Substitutions in a nanobody against a bacterial DUF4279 domain-containing protein

Target, the DUF4279 domain-containing protein: MSKWSRRRPPHGQRSNRSAQRPATRRLVAVLRVALQRWPHIMSAQSCGSAASLRFCGDDLDPDELTRLLGCQTTKSERKGEEIVDKGTGNKRTARSGGWRLSAERREPGDFDAQISEIFDRLTDDLNIWQDLTSRFRADVFCGLFMEEGNEGISLSNETLQKLAERGLTIAFDIYDGSDA

Starting nanobody, numbered sequentially like the target: QVQLQESGGGLVQAGGSLRLSCAASGRTISTLIMGWYRQAPGKEREFVATIFWLGITNYADSVKGRFTISRDNAKNTVYLQMNSLKPEDTAVYYCAAFAWEEDPDTGFWRIYSYWGQGTQVTVSS

This is the structural model for those sequences.
């Protein structure tokens, strides 16, 4: 198999903010927050998203991950390291090793774009991914901040496949700002 | 840690205008979602407006067209311009900031909310 098919489903080939109608709707049901569409004067969708790739493990060496993955970390630590918060000066001891790479924030929210941004900076060598994700806990953390109603966000088949073939789980923190 | 201080509340006649300010300290607001919420006596706190990192805004239906949220990252301040005020806008108005931060003990991101003390807005007929 030399390539993934670029053939789009016949159902409108759109990845817009409110209408994922291809085969990915079944996968979106796991990630769905029930949405009520609301007409907005200024914008079609009032949400923001954050995404970060994370590795964690007691034996994690951040320099090894940087070398194997091919990209500088956004934030890393070794187990037992004294970490000084640059904003407050507070100190803590890292309880485990960690390596993190964060995408730029998005508004409106767009996890596919953020996850693609992350993976575009990293190795495509699935043997490296399988090695790392067998040795360490690894996920893509996805934060979604919503303004109103039951608004959803979707992940494409392509994004889900990239996560799965790399051995990555996906984790969510979803916040509804209307209920604050 | 973010500290928020509201100002600009007061007594105003119906049809009037007020501008609320929210000065933030401890952290730049450029990486935060900022918002205004309000609570009338005997009622639950309700959403008024939010402004996202790049300036997308959202409003409660009850204030749409009358209120405008804005941010000035250089002054680390968020504003709520309130026009065409009605008696039902009477409430304590709270500034809020929202951030995803990693919990240092678990490594999970959690949303943290930070709130000001509130400023009273009273609209008389």
């Amino acid at each position: 198999m030399s390539k993934w098919s670029r053939r789009r489903p016949p159902h409108g080939q759109r990845s817009n903010r409110s209408a994922q109608r291809p085969a990915t709707r079944r996968l979106v049901a796991v990630l769905r927050v029930a949405l009520q569409r609301w007409p907005h004067i200024m914008s079609a969708q009032s949400c923001g998203s954050a995404a970060s790739l994370r590795f964690c493990g007691d034996d994690l060496d951040p320099d090894e991950l940087t070398r194997l993955l091919g990209c500088q970390t956004t934030k890393s630590e070794r187990k037992g390291e004294e970490i000084v918060d640059k904003g407050t000066g507070n100190k803590r001891t890292a309880r485990s090793g960690g390596w993190r790479l964060s995408a730029e924030r998005r508004e409106p929210g767009d996890f596919d774009a953020q996850i693609s941004e992350i993976f575009d900076r990293l190795t495509d060598d699935l043997n490296i991914w399988q090695d790392l994700t067998s040795r360490f806990r690894a996920d893509v953390f996805c934060g979604l901040f919503m303004e109103e109603g039951n608004e959803g966000i979707s992940l494409s088949n392509e994004t889900l496949q990239k996560l799965a073939e790399r051995g990555l789980t996906i984790a969510f923190d979803i916040y509804d700002g209307s209920d604050a | 840690q973010v500290q928020l201080q509201e100002s600009g509340g007061g007594l105003v006649q119906a049809g009037g205008s007020l501008r609320l300010s929210c000065a933030a300290s401890g952290r730049t607001i450029s990486t935060l979602i900022m918002g205004w919420y309000r609570q009338a006596p005997g009622k639950e706190r309700e959403f008024v407006a939010t402004i996202f990192w790049l300036g997308i805004t959202n409003y409660a239906d009850s204030v749409k067209g009358r209120f405008t949220i804005s941010r000035d990252n250089a002054k680390n301040t968020v504003y709520l311009q309130m026009n065409s005020l009605k008696p039902e806008d009477t409430a304590v108005y709270y500034c809020a900031a929202f951030a995803w931060e990693e919990d240092p003990d678990t490594g999970f991101w959690r949303i943290y909310s930070y709130w000001g003390q509130g400023t009273q807005v009273t609209v008389s007929s």

All structures and changes in binding described here are predictions, not measurements.

The first nanobody mutant has arginine in place of Asn58, phenylalanine in place of Trp109 and glutamine in place of Ile111. Asn58 hydrogen-bonds to target Ser46, while Trp109 and Ile111, in CDR3, cover target Phe141, Phe145 and Tyr175. It ranks worse than the parent sequence, the best design so far, and such mutants are discarded. No reliable pose emerges, but polar glutamine plausibly suits those rings poorly.

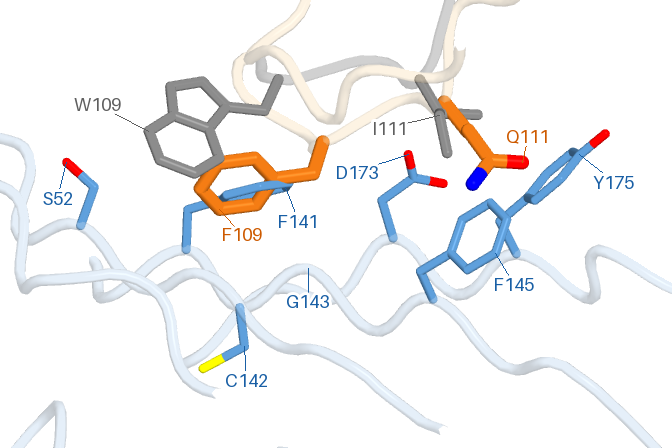
Phe109 and Gln111 (orange, old side chains gray) overlaid on the parent's pose beside target Phe141, Phe145 and Tyr175 (blue). Dashes in these pictures mark polar contacts in a single prediction; some don't hold up in repeat predictions, and the text doesn't count them.

Lysine in place of Asn58 comes with glycine in place of Phe108, which only grazes target Arg54. The pair is predicted to be deleterious. Its placement is uncertain, though losing the asparagine's bond to target Ser46 may matter.

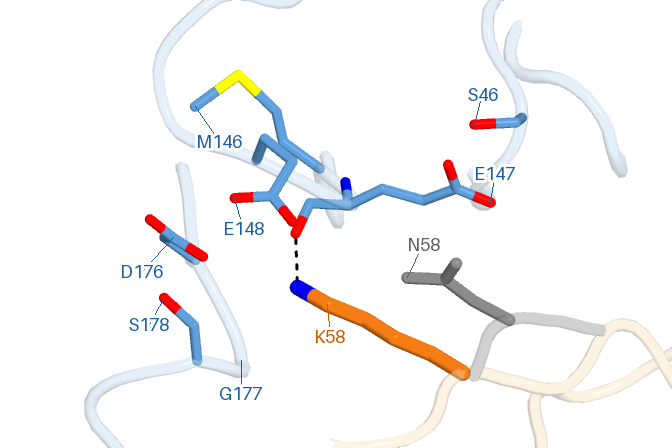
Lysine in place of Asn58, with target Ser46 and Glu147.

Next, histidines stand in place of Phe52 and Gly55, and methionine in place of Phe98. Both phenylalanines touch target Phe145, and the glycine backbone bonds to target Glu107. The mutant ranks worse. Without a dependable structure, lost aromatic packing is only a guess.

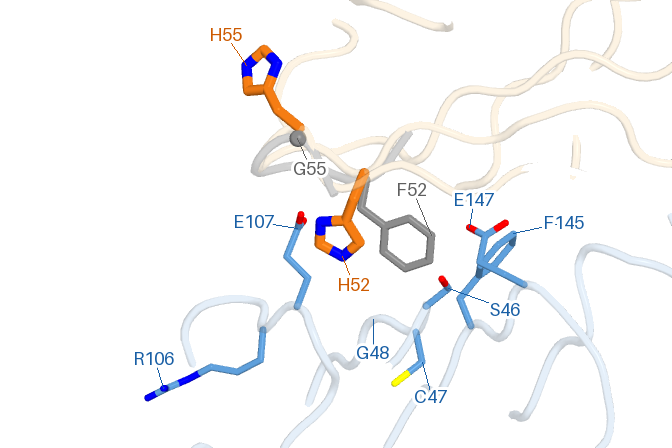
His52 and His55 overlaid on the parent's pose, with target Glu107 and Phe145.

Tyrosine in place of Phe98 and serine in place of Glu102 alter, respectively, a ring against target Phe145 and Tyr175 and a salt bridge to target Arg100. The predicted effect is deleterious. The geometry is unresolved, but neutral serine cannot form that bridge.

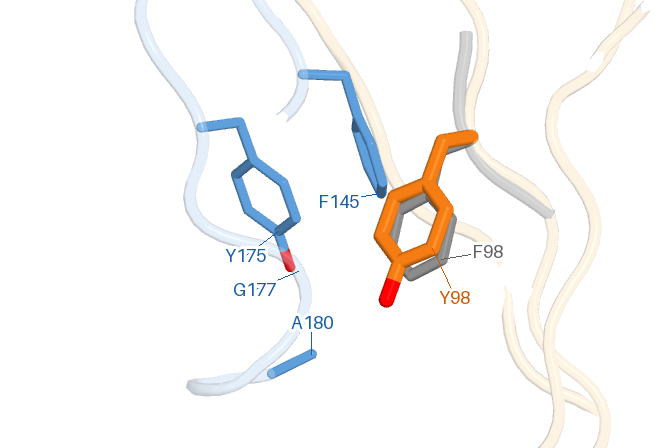
Tyr98 overlaid on the parent's pose, with target Phe145 and Tyr175.

Tyrosine in place of Phe98 recurs with asparagine in place of Gly55, a backbone partner of target Glu107. This also ranks worse, with no trustworthy pose. The added hydroxyl may be unwelcome among the target's rings, although it is not tested alone.

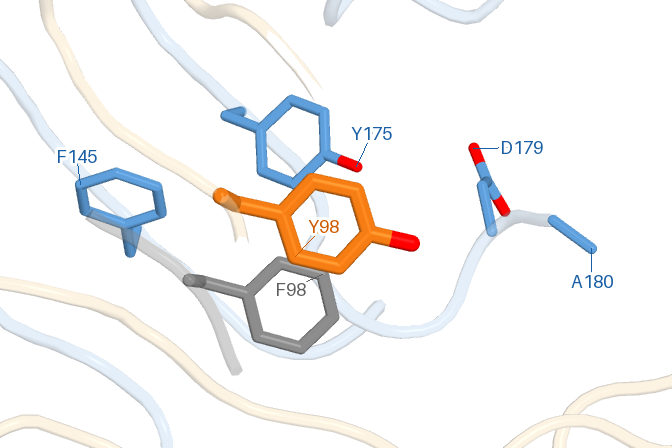
Tyrosine in place of Phe98, with target Phe145, Tyr175 and Ala180.

Phenylalanines go in place of Trp109, which rests on target Ala50, Ser52 and Phe141, and Ile111, which rests on target Phe145 and Tyr175. They are predicted to be deleterious. Their contacts are uncertain, but shape may matter here as much as hydrophobicity.

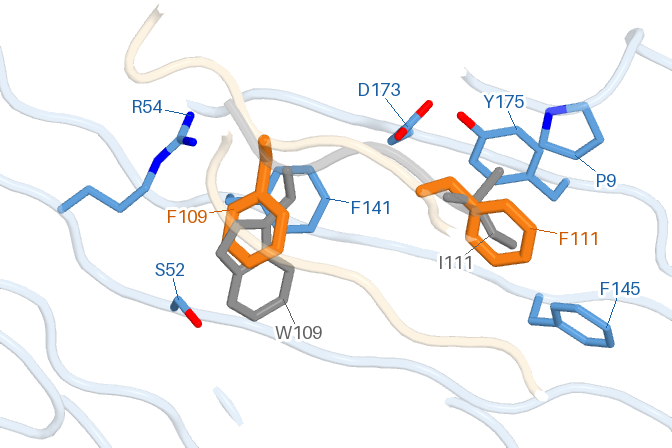
The new Phe109 and Phe111, with target Phe141, Phe145 and Tyr175.

Proline in place of Asn58 and asparagine in place of Gly107 change hydrogen-bond partners of target Ser46 and Arg54, respectively. The mutant ranks worse and cannot be placed reliably. Adding proline and removing glycine both restrict the backbone, perhaps unfavorably.

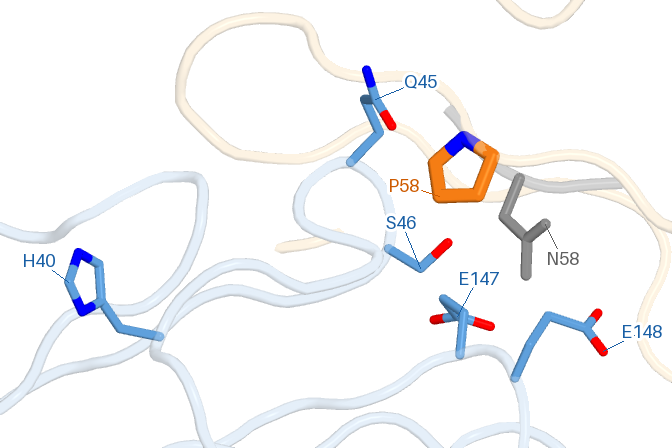
Proline in place of Asn58, with target Gln45, Ser46 and Glu147.

Another mutant carries asparagine in place of Thr50, arginine in place of Phe52 and glutamate in place of Phe108. Thr50 hydrogen-bonds to target Glu147, Phe52 lies against target Cys47, Gly48 and Phe145, and Phe108 skims target Arg54. It ranks worse. No clear pose results; possibly the nearby target glutamates cannot repay burying arginine.

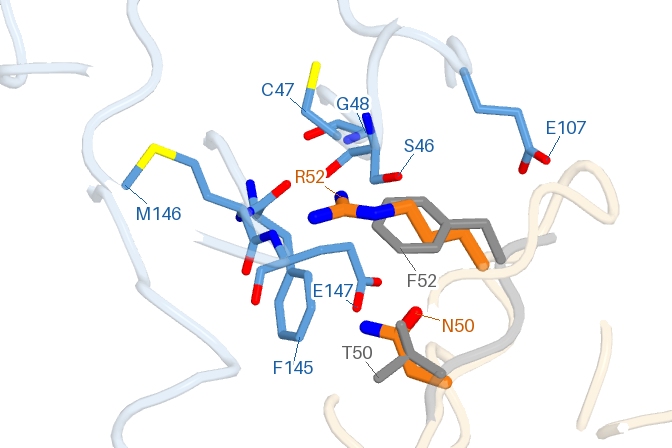
Asn50 and Arg52 overlaid on the parent's pose, with target Glu107, Phe145 and Glu147.

Serine in place of Ile56, which contacts target Glu107, accompanies phenylalanine in place of Trp109 and glutamine in place of Ile111, both over the target's aromatic patch. The set is predicted to be deleterious, its structure undetermined. Suspicion falls on the CDR3 pair shared with the first mutant.

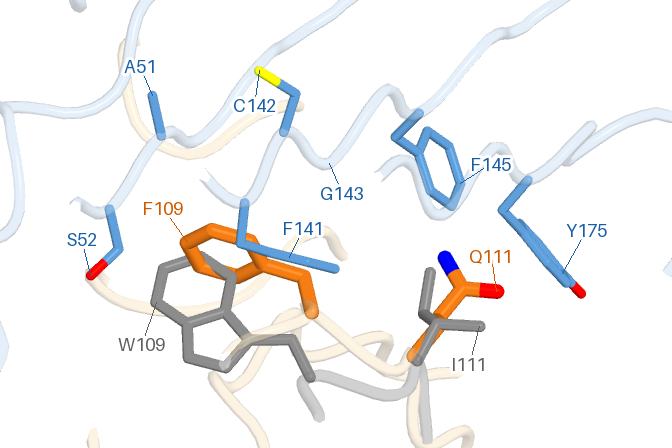
Phe109 and Gln111 overlaid on the parent's pose, with target Phe141 and Tyr175.

Methionine in place of Phe98, beside target Tyr175, joins tyrosine in place of Trp100, which spans target Ala50, Phe141, Gly143, Leu144 and Phe145 and hydrogen-bonds to target Asp173. The mutant ranks worse. Its pose is doubtful, but smaller side chains probably cover these strands less fully.

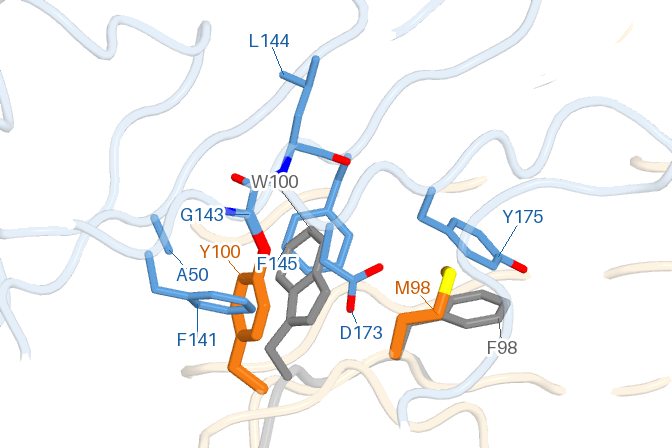
The new Met98 and Tyr100, with target Gly143, Phe145 and Asp173.

Valine in place of Leu54 and glutamine in place of Gly107 change residues whose backbones bond to target Glu107 and Arg54, respectively. The prediction is deleterious. No convincing complex is available to explain it.

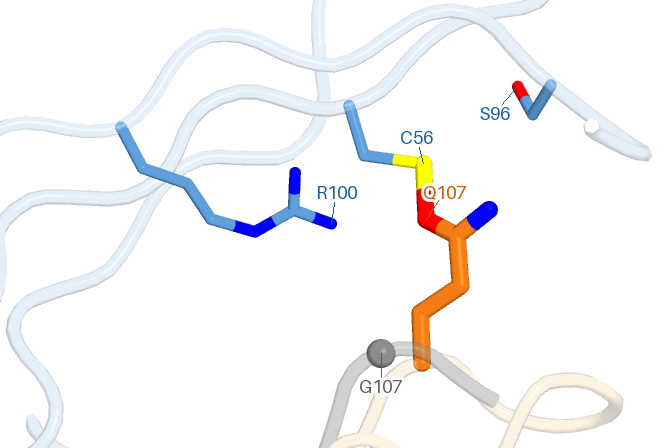
Glutamine in place of Gly107, with target Cys56, Ser96 and Arg100.

Asparagine in place of Thr57, which has no stable target contact, comes with serine in place of Trp109, over target Ala50, Ser52 and Phe141. The mutant ranks far better and becomes the parent sequence. In a shifted pose, Ser109 still touches target Phe141 and hydrogen-bonds to target Arg54, while Asn57 remains unengaged. The new bond may help, but neither substitution can take sole credit.

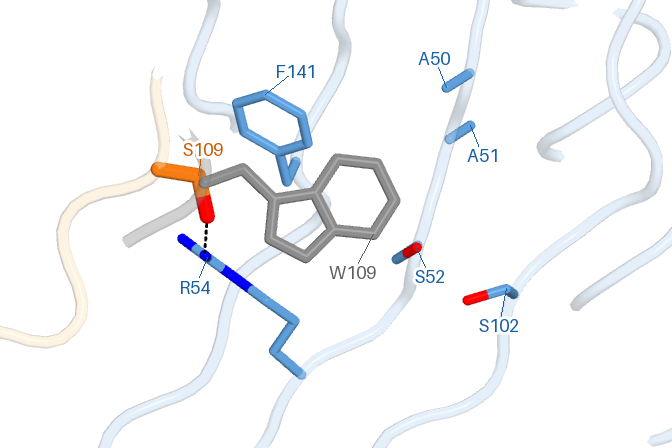
Serine in place of Trp109, with target Ser52, Arg54 and Phe141.

Aspartate goes in place of Glu102, the salt-bridge partner of target Arg100, and tryptophan in place of Ser109, the partner of target Arg54. Together they are predicted to be strongly deleterious. Asp102 bridges target Lys75 and Arg100 and Trp109 packs broadly, but the nanobody moves and its Asp105 loses a salt bridge to target Arg95. That loss and the missing serine bond may outweigh the gains.

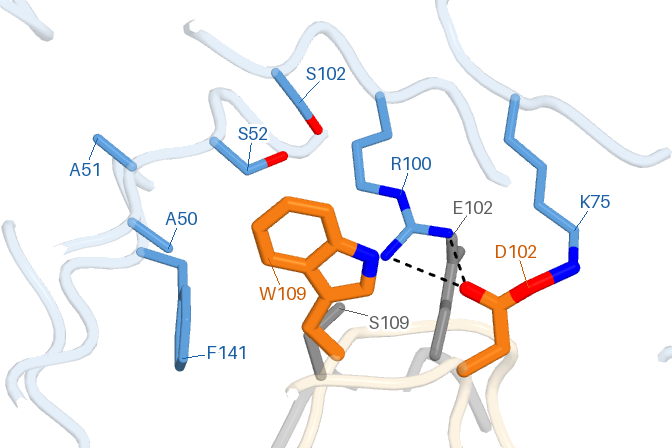
Asp102 and Trp109 with target Lys75, Arg100 and Phe141, the parent overlaid on the new pose.

Alanine stands in place of Gly26, isoleucine in place of Gly107 and arginine in place of Ser109. Gly26 brushes target Gly87 and Thr88; the others bond to target Arg54. This mutant ranks far worse. Ala26 meets target Gly87 and Ile107 keeps the backbone bond, but Arg109 only packs against target Phe141, and framework Tyr37 and Phe47 lose contacts as the pose shifts. Repulsion between Arg109 and target Arg54 could contribute.

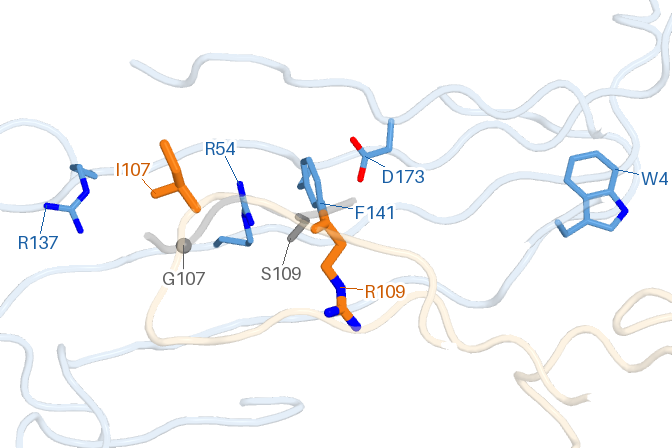
The new Ile107 and Arg109, with target Arg54 and Phe141.

Serine in place of Ile56, which meets target Glu107 through packing and a backbone bond, is combined with aspartate in place of Glu102 and tryptophan in place of Ser109, the partners of target Arg100 and Arg54. The mutant ranks better, and all three enter the parent sequence. The pose adjusts: Ser56 adds a side-chain hydrogen bond to target Glu107, Asn58 bonds to target Glu147 and the Ser46 backbone, Asp102 bridges target Arg100, and Trp109 lies on target Arg54 and Phe141. Without Ser56 the other two substitutions rank far worse, so serine makes the difference here, probably through its hydroxyl. Its earlier appearance beside Phe109 and Gln111 shows that it cannot rescue every combination.

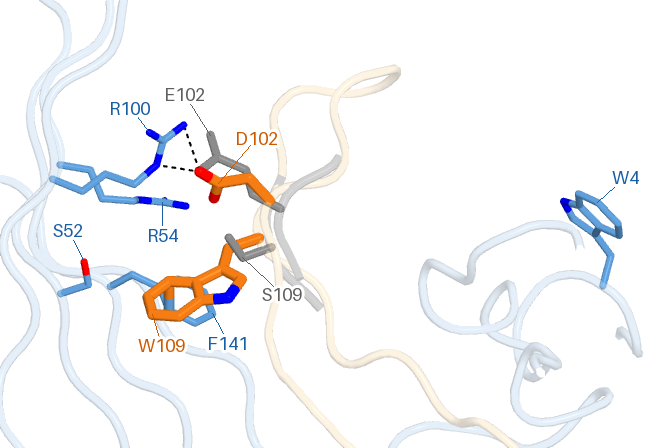
The new Asp102 and Trp109, with target Arg54, Arg100 and Phe141.

Histidine goes in place of Trp53, which covers target Gly48, Ser49, Arg105 and Glu107, and isoleucine in place of Tyr112, which touches target Arg14. The predicted effect is strongly deleterious. His53 hydrogen-bonds to target Glu107 but packs only against target Arg105, Ile112 makes no lasting contact, and the shifted framework loses its Tyr37 bond to target Gly177. The smaller ring at 53 is a likely cause.

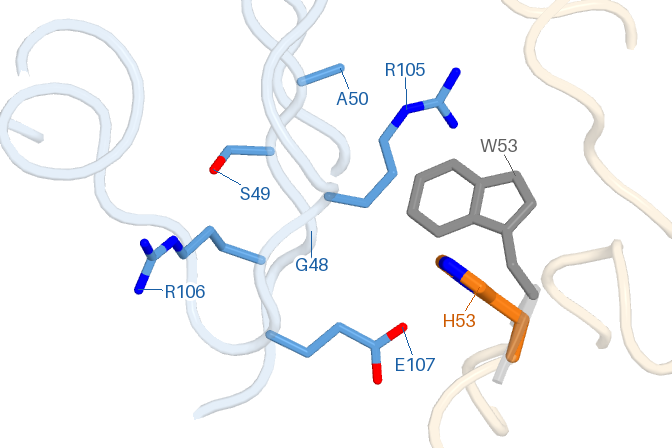
Histidine in place of Trp53, with target Gly48, Ser49, Arg105 and Glu107.

Aspartate in place of Thr106, which lacks a steady partner, accompanies lysine in place of Tyr112, the neighbor of target Arg14. The pair is predicted to be beneficial and is carried forward. The pose shifts, but neither new residue holds a target contact, so contacts do not explain the gain. Tyr112 appears dispensable, which points further to His53 in the previous mutant.

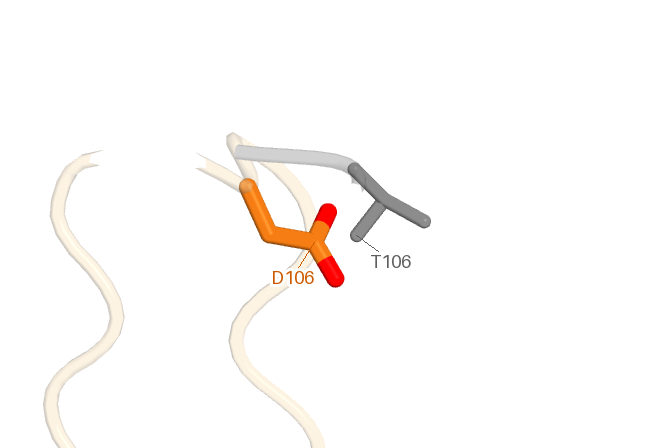
Aspartate in place of Thr106, with no target residue near enough to draw.

Tryptophan goes in place of Asp102, now bridging target Lys75 and Arg100, and aspartate in place of Trp109, now against target Ser52, Arg54, Arg100 and Phe141. The exchange ranks worse. Trp102 packs along target Lys75, Gly98, Trp99 and Arg100, while Asp109 bridges target Arg54 and touches target Phe141. The new contacts apparently fail to repay the lost charge pairing at 102 and packing at 109.

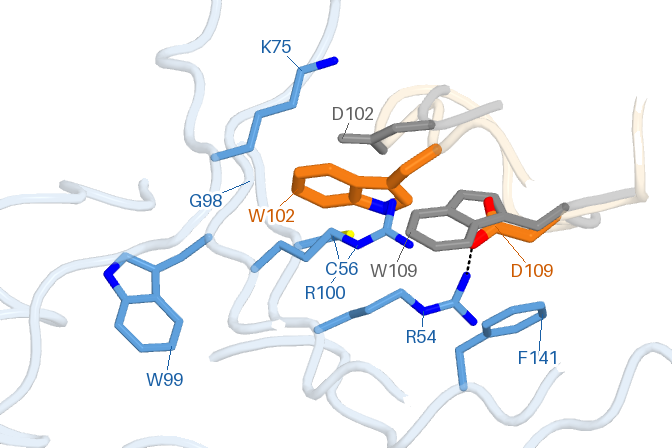
The new Trp102 and Asp109, with target Arg54, Lys75, Arg100 and Phe141.

The best design overall ranks far better than the start and has a confidently predicted interface. It differs by Ser56, Asn57, Asp102, Asp106 and Lys112.

Its sequence: QVQLQESGGGLVQAGGSLRLSCAASGRTISTLIMGWYRQAPGKEREFVATIFWLGSNNYADSVKGRFTISRDNAKNTVYLQMNSLKPEDTAVYYCAAFAWEDDPDDGFWRIKSYWGQGTQVTVSS

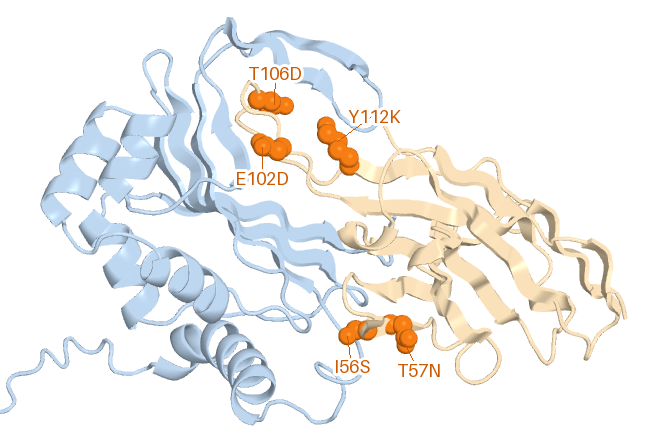
The whole complex, target pale blue and nanobody pale orange, with substituted side chains as orange spheres.

The predictions favor a binder that covers the target's aromatic patch of Phe141, Phe145 and Tyr175 with well-fitted hydrophobic side chains: Phe98, Ile111 and Trp100, which also bonds to target Asp173. In CDR2 they favor large rings at 52 and 53 over target Gly48, serine at 56 for target Glu107, and the small polar Thr50 and Asn58 for target Glu147. Acidic residues at binder positions 102 and 105 suit the target's Lys75, Arg100 and Arg92. Binder position 109 accepts tryptophan or serine, depending on the other substitutions.

The predictions disfavor shrinking the binder's Trp53 or Trp100, removing the charge at 102, placing arginine at 109, and replacing Phe52, Gly55, Asn58, Phe98, Gly107 or Ile111. Each of these cautions rests on combined substitutions, so none is established alone.